Designing a minibinder for a DUF4468 domain

A methionine in one loop of this target offered the starting binder an unusual handhold: a hydrogen bond from backbone to backbone. The target was a DUF4468 domain-containing protein from Bacteroidota, and the binder was a helical chain of 83 residues.

Target sequence: MVISCGSGCAMSYSPENISSNDATIKVKFRVEMFIDESVSDTYDETYIFSYDASNNLEKVQQEGKSENVLENLMPAAQDSFRKFGENLIVNKNKT

Starting binder sequence: STLEIIKTVKYYLPKLLLMVESKEGSDLLIAAVKALNEAEKQGDSIETVIKITRDYYDRLEKEIGGLSPAIKELLDKIKEAVN

Modelled complex:
Amino acid sequence: MVISCGSGCAMSYSPENISSNDATIKVKFRVEMFIDESVSDTYDETYIFSYDASNNLEKVQQEGKSENVLENLMPAAQDSFRKFGENLIVNKNKT
Amino acid sequence: STLEIIKTVKYYLPKLLLMVESKEGSDLLIAAVKALNEAEKQGDSIETVIKITRDYYDRLEKEIGGLSPAIKELLDKIKEAVN
Repeated sequence: MVISCGSGCAMSYSPENISSNDATIKVKFRVEMFIDESVSDTYDETYIFSYDASNNLEKVQQEGKSENVLENLMPAAQDSFRKFGENLIVNKNKT
Repeated sequence: STLEIIKTVKYYLPKLLLMVESKEGSDLLIAAVKALNEAEKQGDSIETVIKITRDYYDRLEKEIGGLSPAIKELLDKIKEAVN
């Protein structure tokens, strides 16, 4: 998952670990921040994707935070997390 | 320590970058990341890092501080890191 963060800026989210519970999928991402095509920083972030009874994505929260990133991020970033979370539940249901 | 301030501020700047759509706001945020990266590389003093951070905080507050409560909260955490 790659999100543009401005001119010459991109954030790459690479899933390193995925674990599922009944209504949640927890993903540990390796995050790489790119500035002018060079890696500016690398760190890990864990996100919890929560689904309703119909398997619709309900919210996405960074672990330890209460804020729903689908409400607080810019629209393009929200769309990236939404699409990732929708694909996660599709893959879970295929097993 | 100087490294702790840089690490704390560089934790919040990428989060702000995912919240701000304007070119002016994103350019300023990117410039802040670059300035802190350069200060880290040069081994600049803690006083220099604090001055850089406060200068960018003042500029960011004017540019993006009124856009949402979530943005204001992250900016406040940056201010706290240098106080």

That methionine was Met74, and its partner was Leu18 in the binder's first helix. This helix also met the target's strands, while the second lay along the target's Met33, Ile35, Asp36 and Ser40. Every structure and binding outcome here came from prediction, with nothing measured. A script chose the changes, and each design was built on and compared with the best so far, called the working design.

Design 1. In M19F+V20P+I30L, the binder's Met19 had rested on the target's Asn72 and Leu73, Val20 had grazed Met74, and Ile30 had packed against Gly6, Cys9 and Ile35. Following these changes, the binder was predicted to bind more weakly, and they were dropped. Phe19 kept its partners and Pro20 met the target's Leu73, but Leu30 held only Cys9, and the binder's Glu21 left Met74 and Pro75. Either leucine's different branching or proline's rigid backbone could have been responsible.

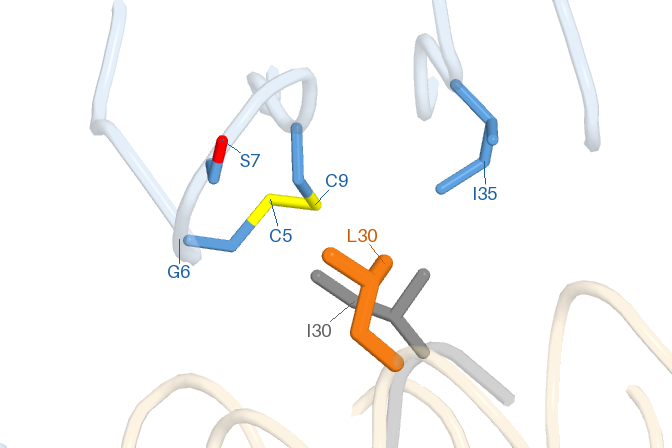
I30L near the target's Gly6, Cys9 and Ile35, with the old side chain gray, the new one orange and target residues blue. Throughout, dashed lines are the polar contacts of just the one model drawn; a bond that most other predictions lack is treated as absent in the text.

Design 2. V20I+A70L enlarged the binder's Val20, at the edge of the target's Met74, and Ala70, which lay against Asn72. Benchmarked against the working design, this variant ranked about equally for predicted binding and was not kept. Leu70 also reached the target's Glu67, while the binder's Met19 and Glu21 let go of Leu73 and Met74, respectively. Extra hydrocarbon beside polar loop residues apparently offered little.

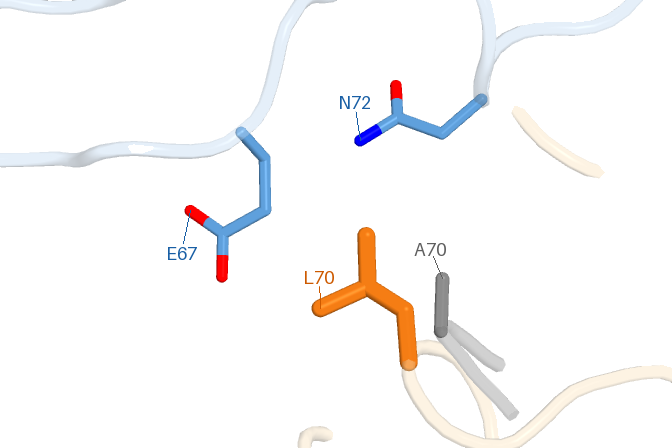
A70L beside the target's Glu67 and Asn72.

Design 3. L18A+I30L altered the binder's Leu18, which packed on the target's Ile3, and Ile30, which sat on Gly6, Cys9 and Ile35. The pair was a predicted loss for binding and was discarded. The binder could not be placed reliably, so its new contacts were unknown. Trimming one hydrophobic side chain and reshaping another may have loosened both helices.

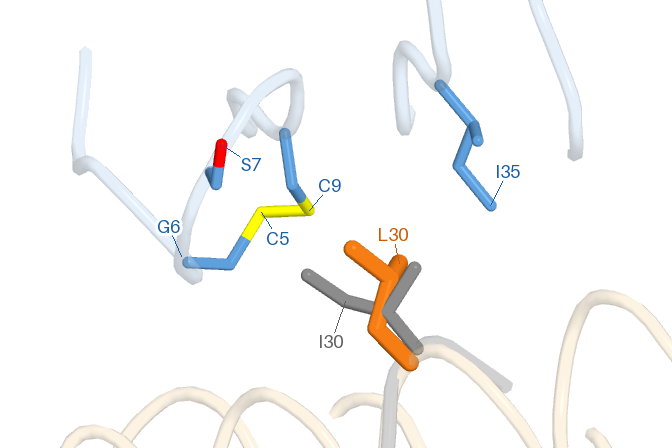
I30L with the target's Cys5, Gly6, Cys9 and Ile35.

Design 4. P14G+N37S replaced the binder's Pro14, packed against the target's Met11 and Met33, and Asn37, hydrogen-bonded to Ser40. The target was now expected to be bound far better, and this became the working design. Gly14 only brushed the methionines, and Ser37 kept the bond. The binder's Lys7 gained a salt bridge to the target's Asp41 and a hydrogen bond to the Thr42 backbone, while Lys10 bonded to the Ser40 backbone. Removing proline's ring may have let the first helix settle against the strands, although neither change was tested alone.

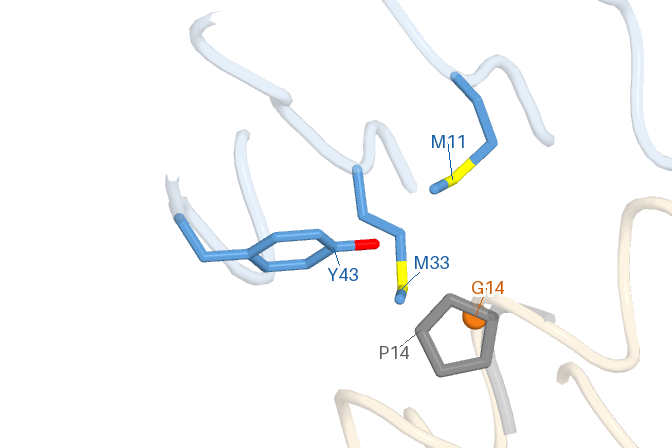
P14G facing the target's Met11, Met33 and Tyr43.

Design 5. L18Y+E21L changed the binder's Leu18, now nestled among the target's Ile3, Met11 and Tyr13, and Glu21, which lay on Met74 and Pro75. In the prediction these changes seemed to hurt badly, and both were dropped. Tyr18 kept its neighbours, reached Ala77 and hydrogen-bonded to Tyr13, but Leu21 lost Pro75, and the binder's Leu17 left the target's Cys9. Despite its added contacts, the ring may have been too bulky for this pocket.

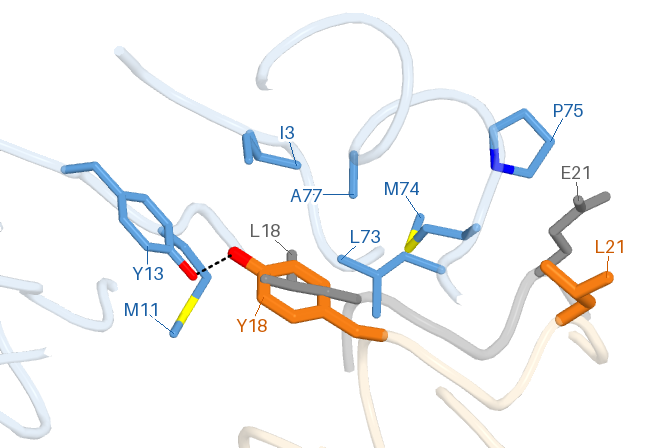
L18Y+E21L near the target's Ile3, Met11, Tyr13, Met74 and Pro75.

Design 6. K7Q+V20F exchanged the binder's Lys7, partner of the target's Asp41 and Thr42, and Val20, marginally in contact with Met74. According to the structural model, the pair decreased binding, so it was set aside. Gln7 merely grazed Asp41, and Phe20 stayed peripheral. Neutral glutamine cannot form a salt bridge, which was the likeliest cost.

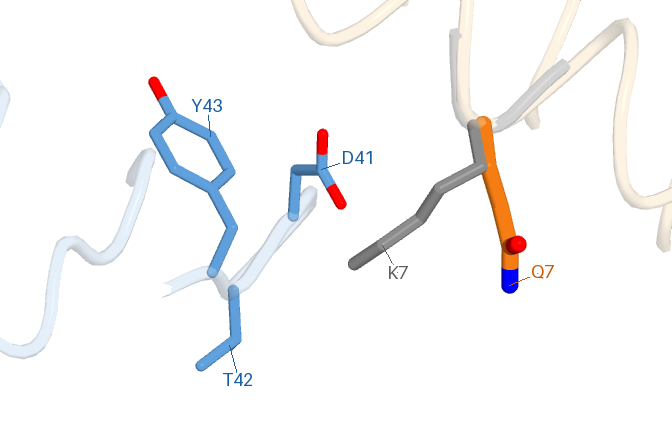
K7Q beside the target's Asp41, Thr42 and Tyr43.

Design 7. Y11H+G14Y+K15Q reworked the binder's first helix. Tyr11 had packed on the target's Tyr43 and Glu45 and hydrogen-bonded to Glu45 and Gln62; Gly14 had skimmed Met11 and Met33; Lys15 had paired with Glu45 and bonded to Tyr47 and Gln62. Afterwards, the binder was predicted to bind far more weakly, and nothing was retained. His11 scarcely reached Glu45, and Gln15 turned to the target's Lys65. Tyr14 met Met33, Asp41 and Tyr43, but the binder's Lys7 and Lys10 lost their polar links, suggesting that the ring displaced the helix.

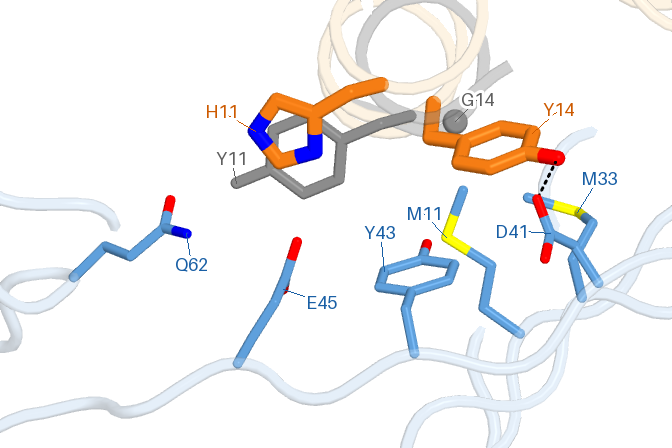
G14Y and Y11H among the target's Met11, Met33, Asp41, Tyr43, Glu45 and Gln62.

Design 8. L18M+S26T varied the binder's Leu18, in the target's Ile3, Met11 and Tyr13 pocket, and Ser26, just within reach of Cys5 and Gly6. Against the working design, the variant ranked about level for computed binding and was not adopted. Met18 reproduced leucine's contacts, and Thr26 remained marginal. Flexible methionine, close to leucine in size, probably filled the same space.

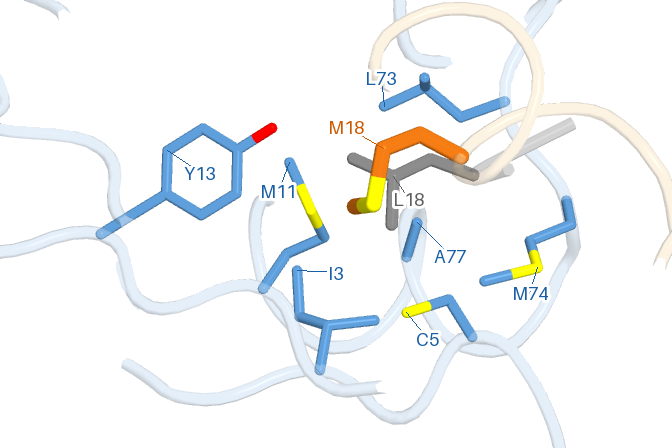
L18M among the target's Ile3, Met11, Tyr13 and Met74.

Design 9. K10A+Y11K+L18F replaced the binder's Lys10, which touched the target's Ser40 and Asp41, Tyr11, which engaged Tyr43, Glu45 and Gln62, and the pocket residue Leu18. Together they were a large predicted loss for binding and were dropped. No trustworthy arrangement of the complex emerged, and with three interface residues altered, the blame could not be divided.

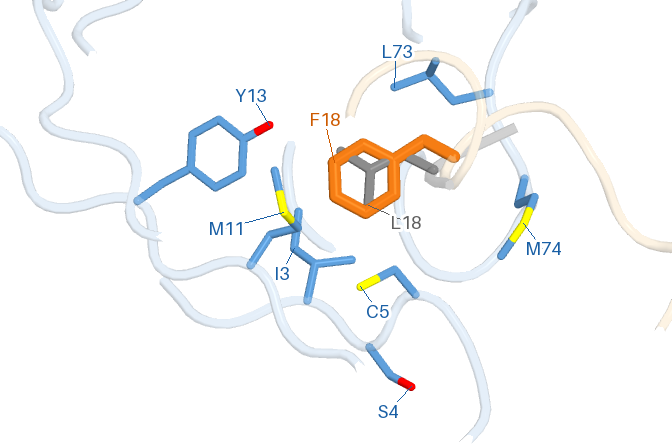
L18F with the target's Ile3, Met11, Tyr13 and Met74.

Design 10. Y11L+L18I+M19T changed the binder's Tyr11 and Leu18, with the partners just described, and Met19, which lay on the target's Leu73. The target was expected to be bound worse than by the working design, which stayed. Leu11 still packed on Tyr43 but had no hydroxyl for Glu45 or Gln62. Ile18 traded Tyr13 for Leu73, Thr19 only skimmed the loop, and the binder's Lys15 lost its bond to Tyr47. Both lost hydrogen bonds and altered packing plausibly contributed.

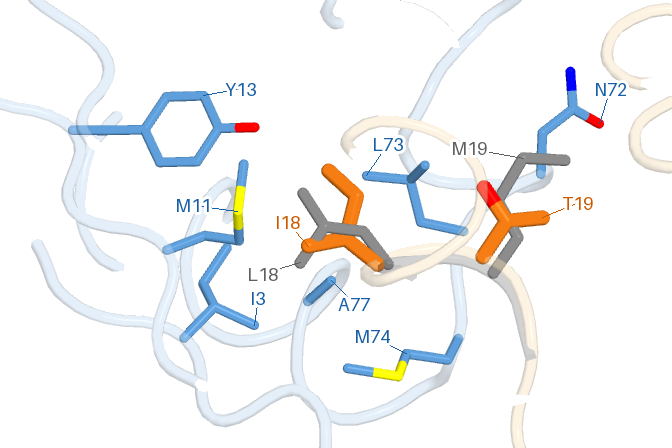
L18I+M19T near the target's Ile3, Met11, Tyr13, Leu73 and Met74.

Design 11. L18M+K34R+E73T altered the binder's Leu18 in its pocket, Lys34, which lay on the target's Ile35 and paired with Asp36, and Glu73, close to the like-charged Glu67. The changes seemed to do little to predicted binding and were not kept. Met18 again matched leucine, Arg34 preserved the salt bridge but left Ile35, and Thr73 had no lasting partner. Relieving the repulsion brought no evident net benefit.

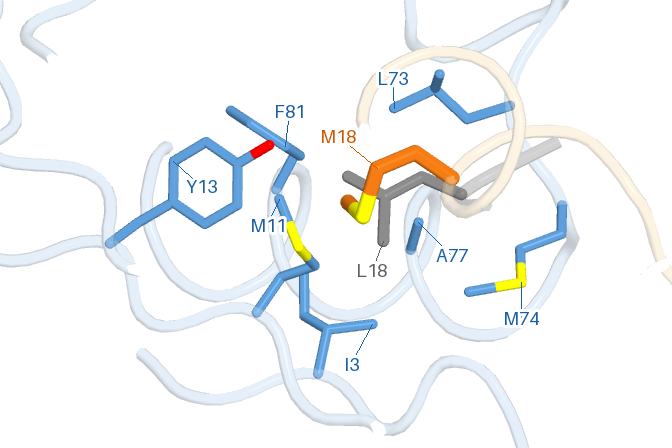
L18M surrounded by the target's Ile3, Met11, Tyr13, Leu73 and Met74.

Design 12. L16A+S37N+E38K changed the binder's Leu16 and Glu38, neither in steady contact with the target, and returned Ser37, bonded to the target's Ser40, to asparagine. According to the model, this increased binding, and it became the working design. Asn37 kept the bond, Ala16 and Lys38 found no partners, and a little packing was lost elsewhere, so contacts did not explain the gain. Lys38 might have suited the acidic target from a distance. The reversal also suggested that design 4 had owed more to Gly14 than to Ser37.

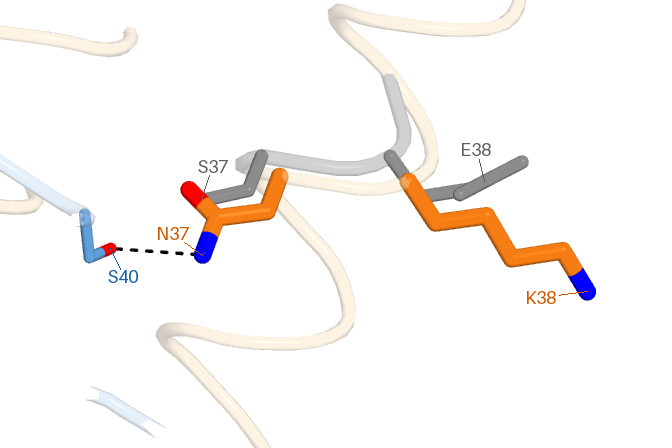
S37N and E38K near the target's Ser40.

Design 13. K15Y+V20I+E73F replaced the binder's Lys15, linked to the target's Glu45, Tyr47 and Gln62, along with Val20 beside Met74 and Glu73 near Glu67. Following these changes, the binder was computed to bind more weakly, and they were discarded. Tyr15 only brushed the target's Tyr47, Val69 and Leu73, Ile20 stayed marginal, and Phe73 made no steady contact. Since Ile20 had been tolerated in design 2, losing lysine's polar links was the likelier cause.

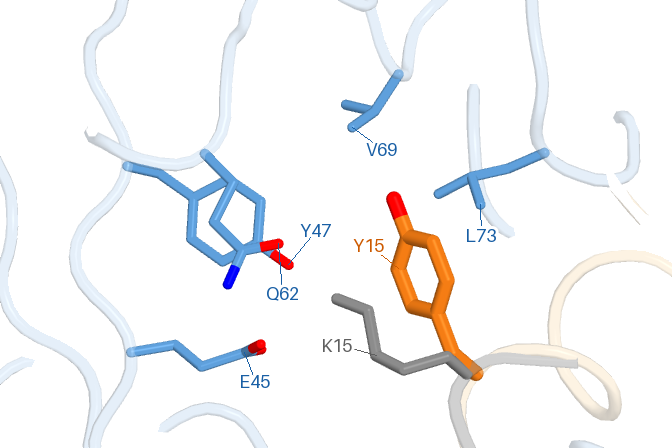
K15Y near the target's Glu45, Tyr47, Gln62, Val69 and Leu73.

Design 14. L18M+A70K changed the binder's pocket residue Leu18 and Ala70, now only grazing the target's Asn72. Compared with the working design, it ranked about equally for predicted binding and was not carried forward. Met18 held the usual contacts. Lys70 formed a salt bridge with the target's Glu67 but also approached Lys65, so attraction and repulsion may have cancelled. The binder's Tyr11 also lost its bond to Gln62.

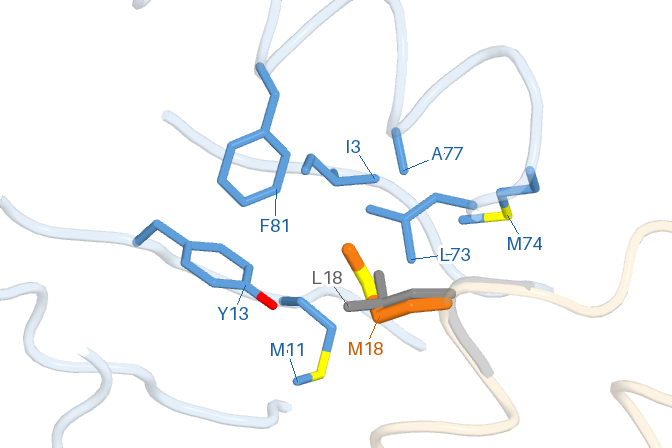
L18M against the target's Ile3, Met11, Tyr13 and Met74.

Design 15. K10Q+V20F+K34Q exchanged the binder's Lys10, bonded to the target's Ser40 backbone, Val20 beside Met74, and Lys34, partner of Ile35 and Asp36. This was a large loss for modelled binding and was dropped. Gln10 lost the hydrogen bond, Gln34 kept Ile35 without the salt bridge, and Phe20 remained peripheral. The binder's Lys7 also released the target's Thr42. Removing two positive charges beside acidic residues probably mattered, though Phe20 could not be cleared.

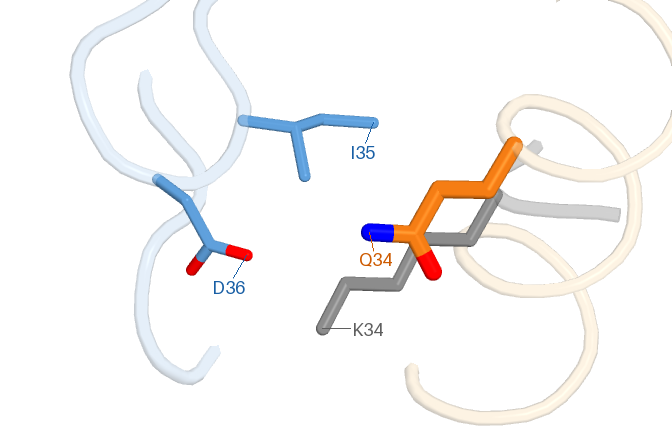
K34Q beside the target's Ile35 and Asp36.

Design 16. K15D+E73R reversed the charges of the binder's Lys15, paired with the target's Glu45, and Glu73, near Glu67. The target was expected to be bound far worse, so the working design stood. Both residues formed salt bridges, Asp15 with the target's Lys65 and Arg73 with Glu67. However, Asp15 sat near the negative Glu45 and lost the bonds to Tyr47 and Gln62, which apparently outweighed the new pairs.

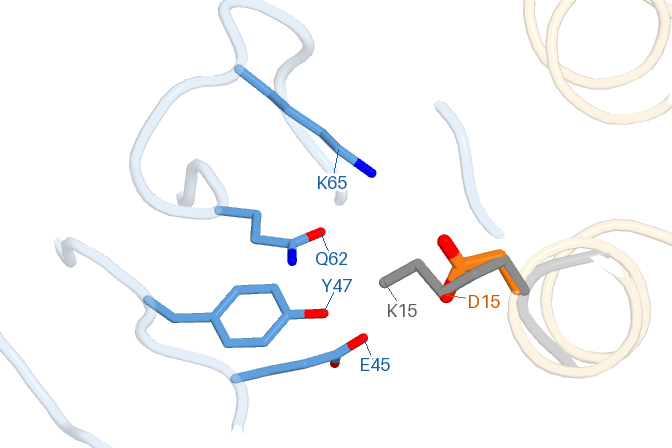
K15D among the target's Glu45, Tyr47, Gln62 and Lys65.

Design 17. L18A+M19L changed the binder's Leu18, packed among the target's Ile3, Met11 and Tyr13, and Met19, resting on Leu73. In the model the pair seemed to hurt greatly, and it was discarded. Ala18 kept the backbone bond to Met74 but lost all its packing, while Leu19 touched Asn72 and Leu73. The backbone bond apparently could not compensate for an emptied pocket.

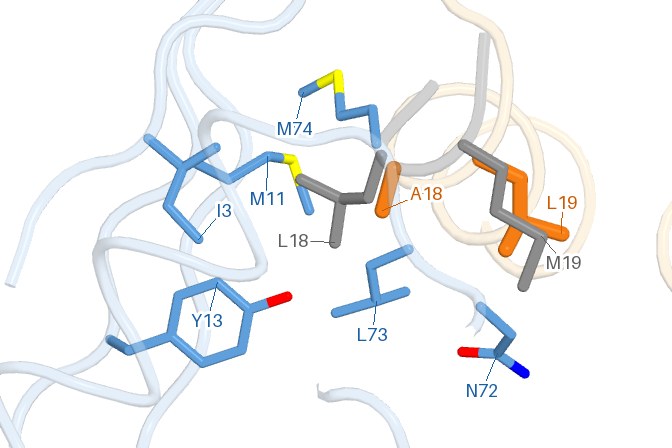
L18A+M19L near the target's Ile3, Met11, Tyr13, Asn72, Leu73 and Met74.

The best overall was design 12, which differed from the start by P14G+L16A+E38K. It was predicted to bind far better than the starting binder, with a confidently modelled interface.

Final binder sequence: STLEIIKTVKYYLGKALLMVESKEGSDLLIAAVKALNKAEKQGDSIETVIKITRDYYDRLEKEIGGLSPAIKELLDKIKEAVN

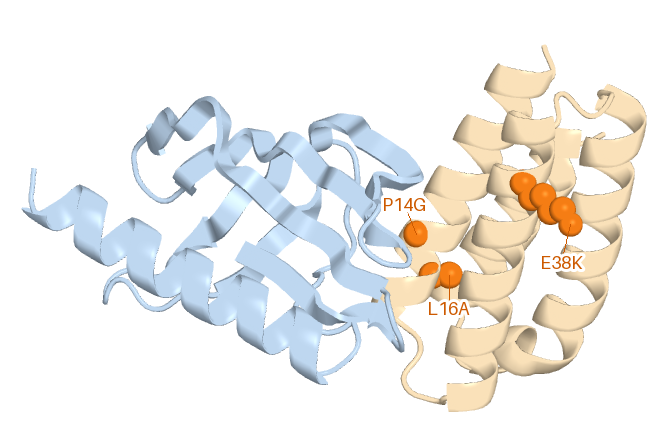
The final complex, with the target pale blue, the binder pale orange and side chains that differ from the start as orange spheres.

The predictions favored a binder anchored by its first helix, although changes always came in groups, so preferences at single positions were inferred. Binder position 18 suited leucine or methionine, filling the target's Ile3, Met11 and Tyr13 pocket beside the Met74 backbone bond. Position 14 did best as glycine. Tyr11 supplied a ring for the target's Tyr43 and a hydroxyl for Glu45 and Gln62, and lysines at binder positions 7, 10 and 15 served the target's Asp41, Ser40 backbone and Glu45, respectively.

On the second helix, the predictions favored Ile30 against the target's Gly6, Cys9 and Ile35, lysine or arginine at 34 for Asp36, and asparagine or serine at 37 for Ser40. Changes at binder positions 26, 70 and 73 brought no evident gain. The things to avoid were alanine or an aromatic ring at 18, bulk at 14, and removing or reversing the positive charges facing the target's acidic residues.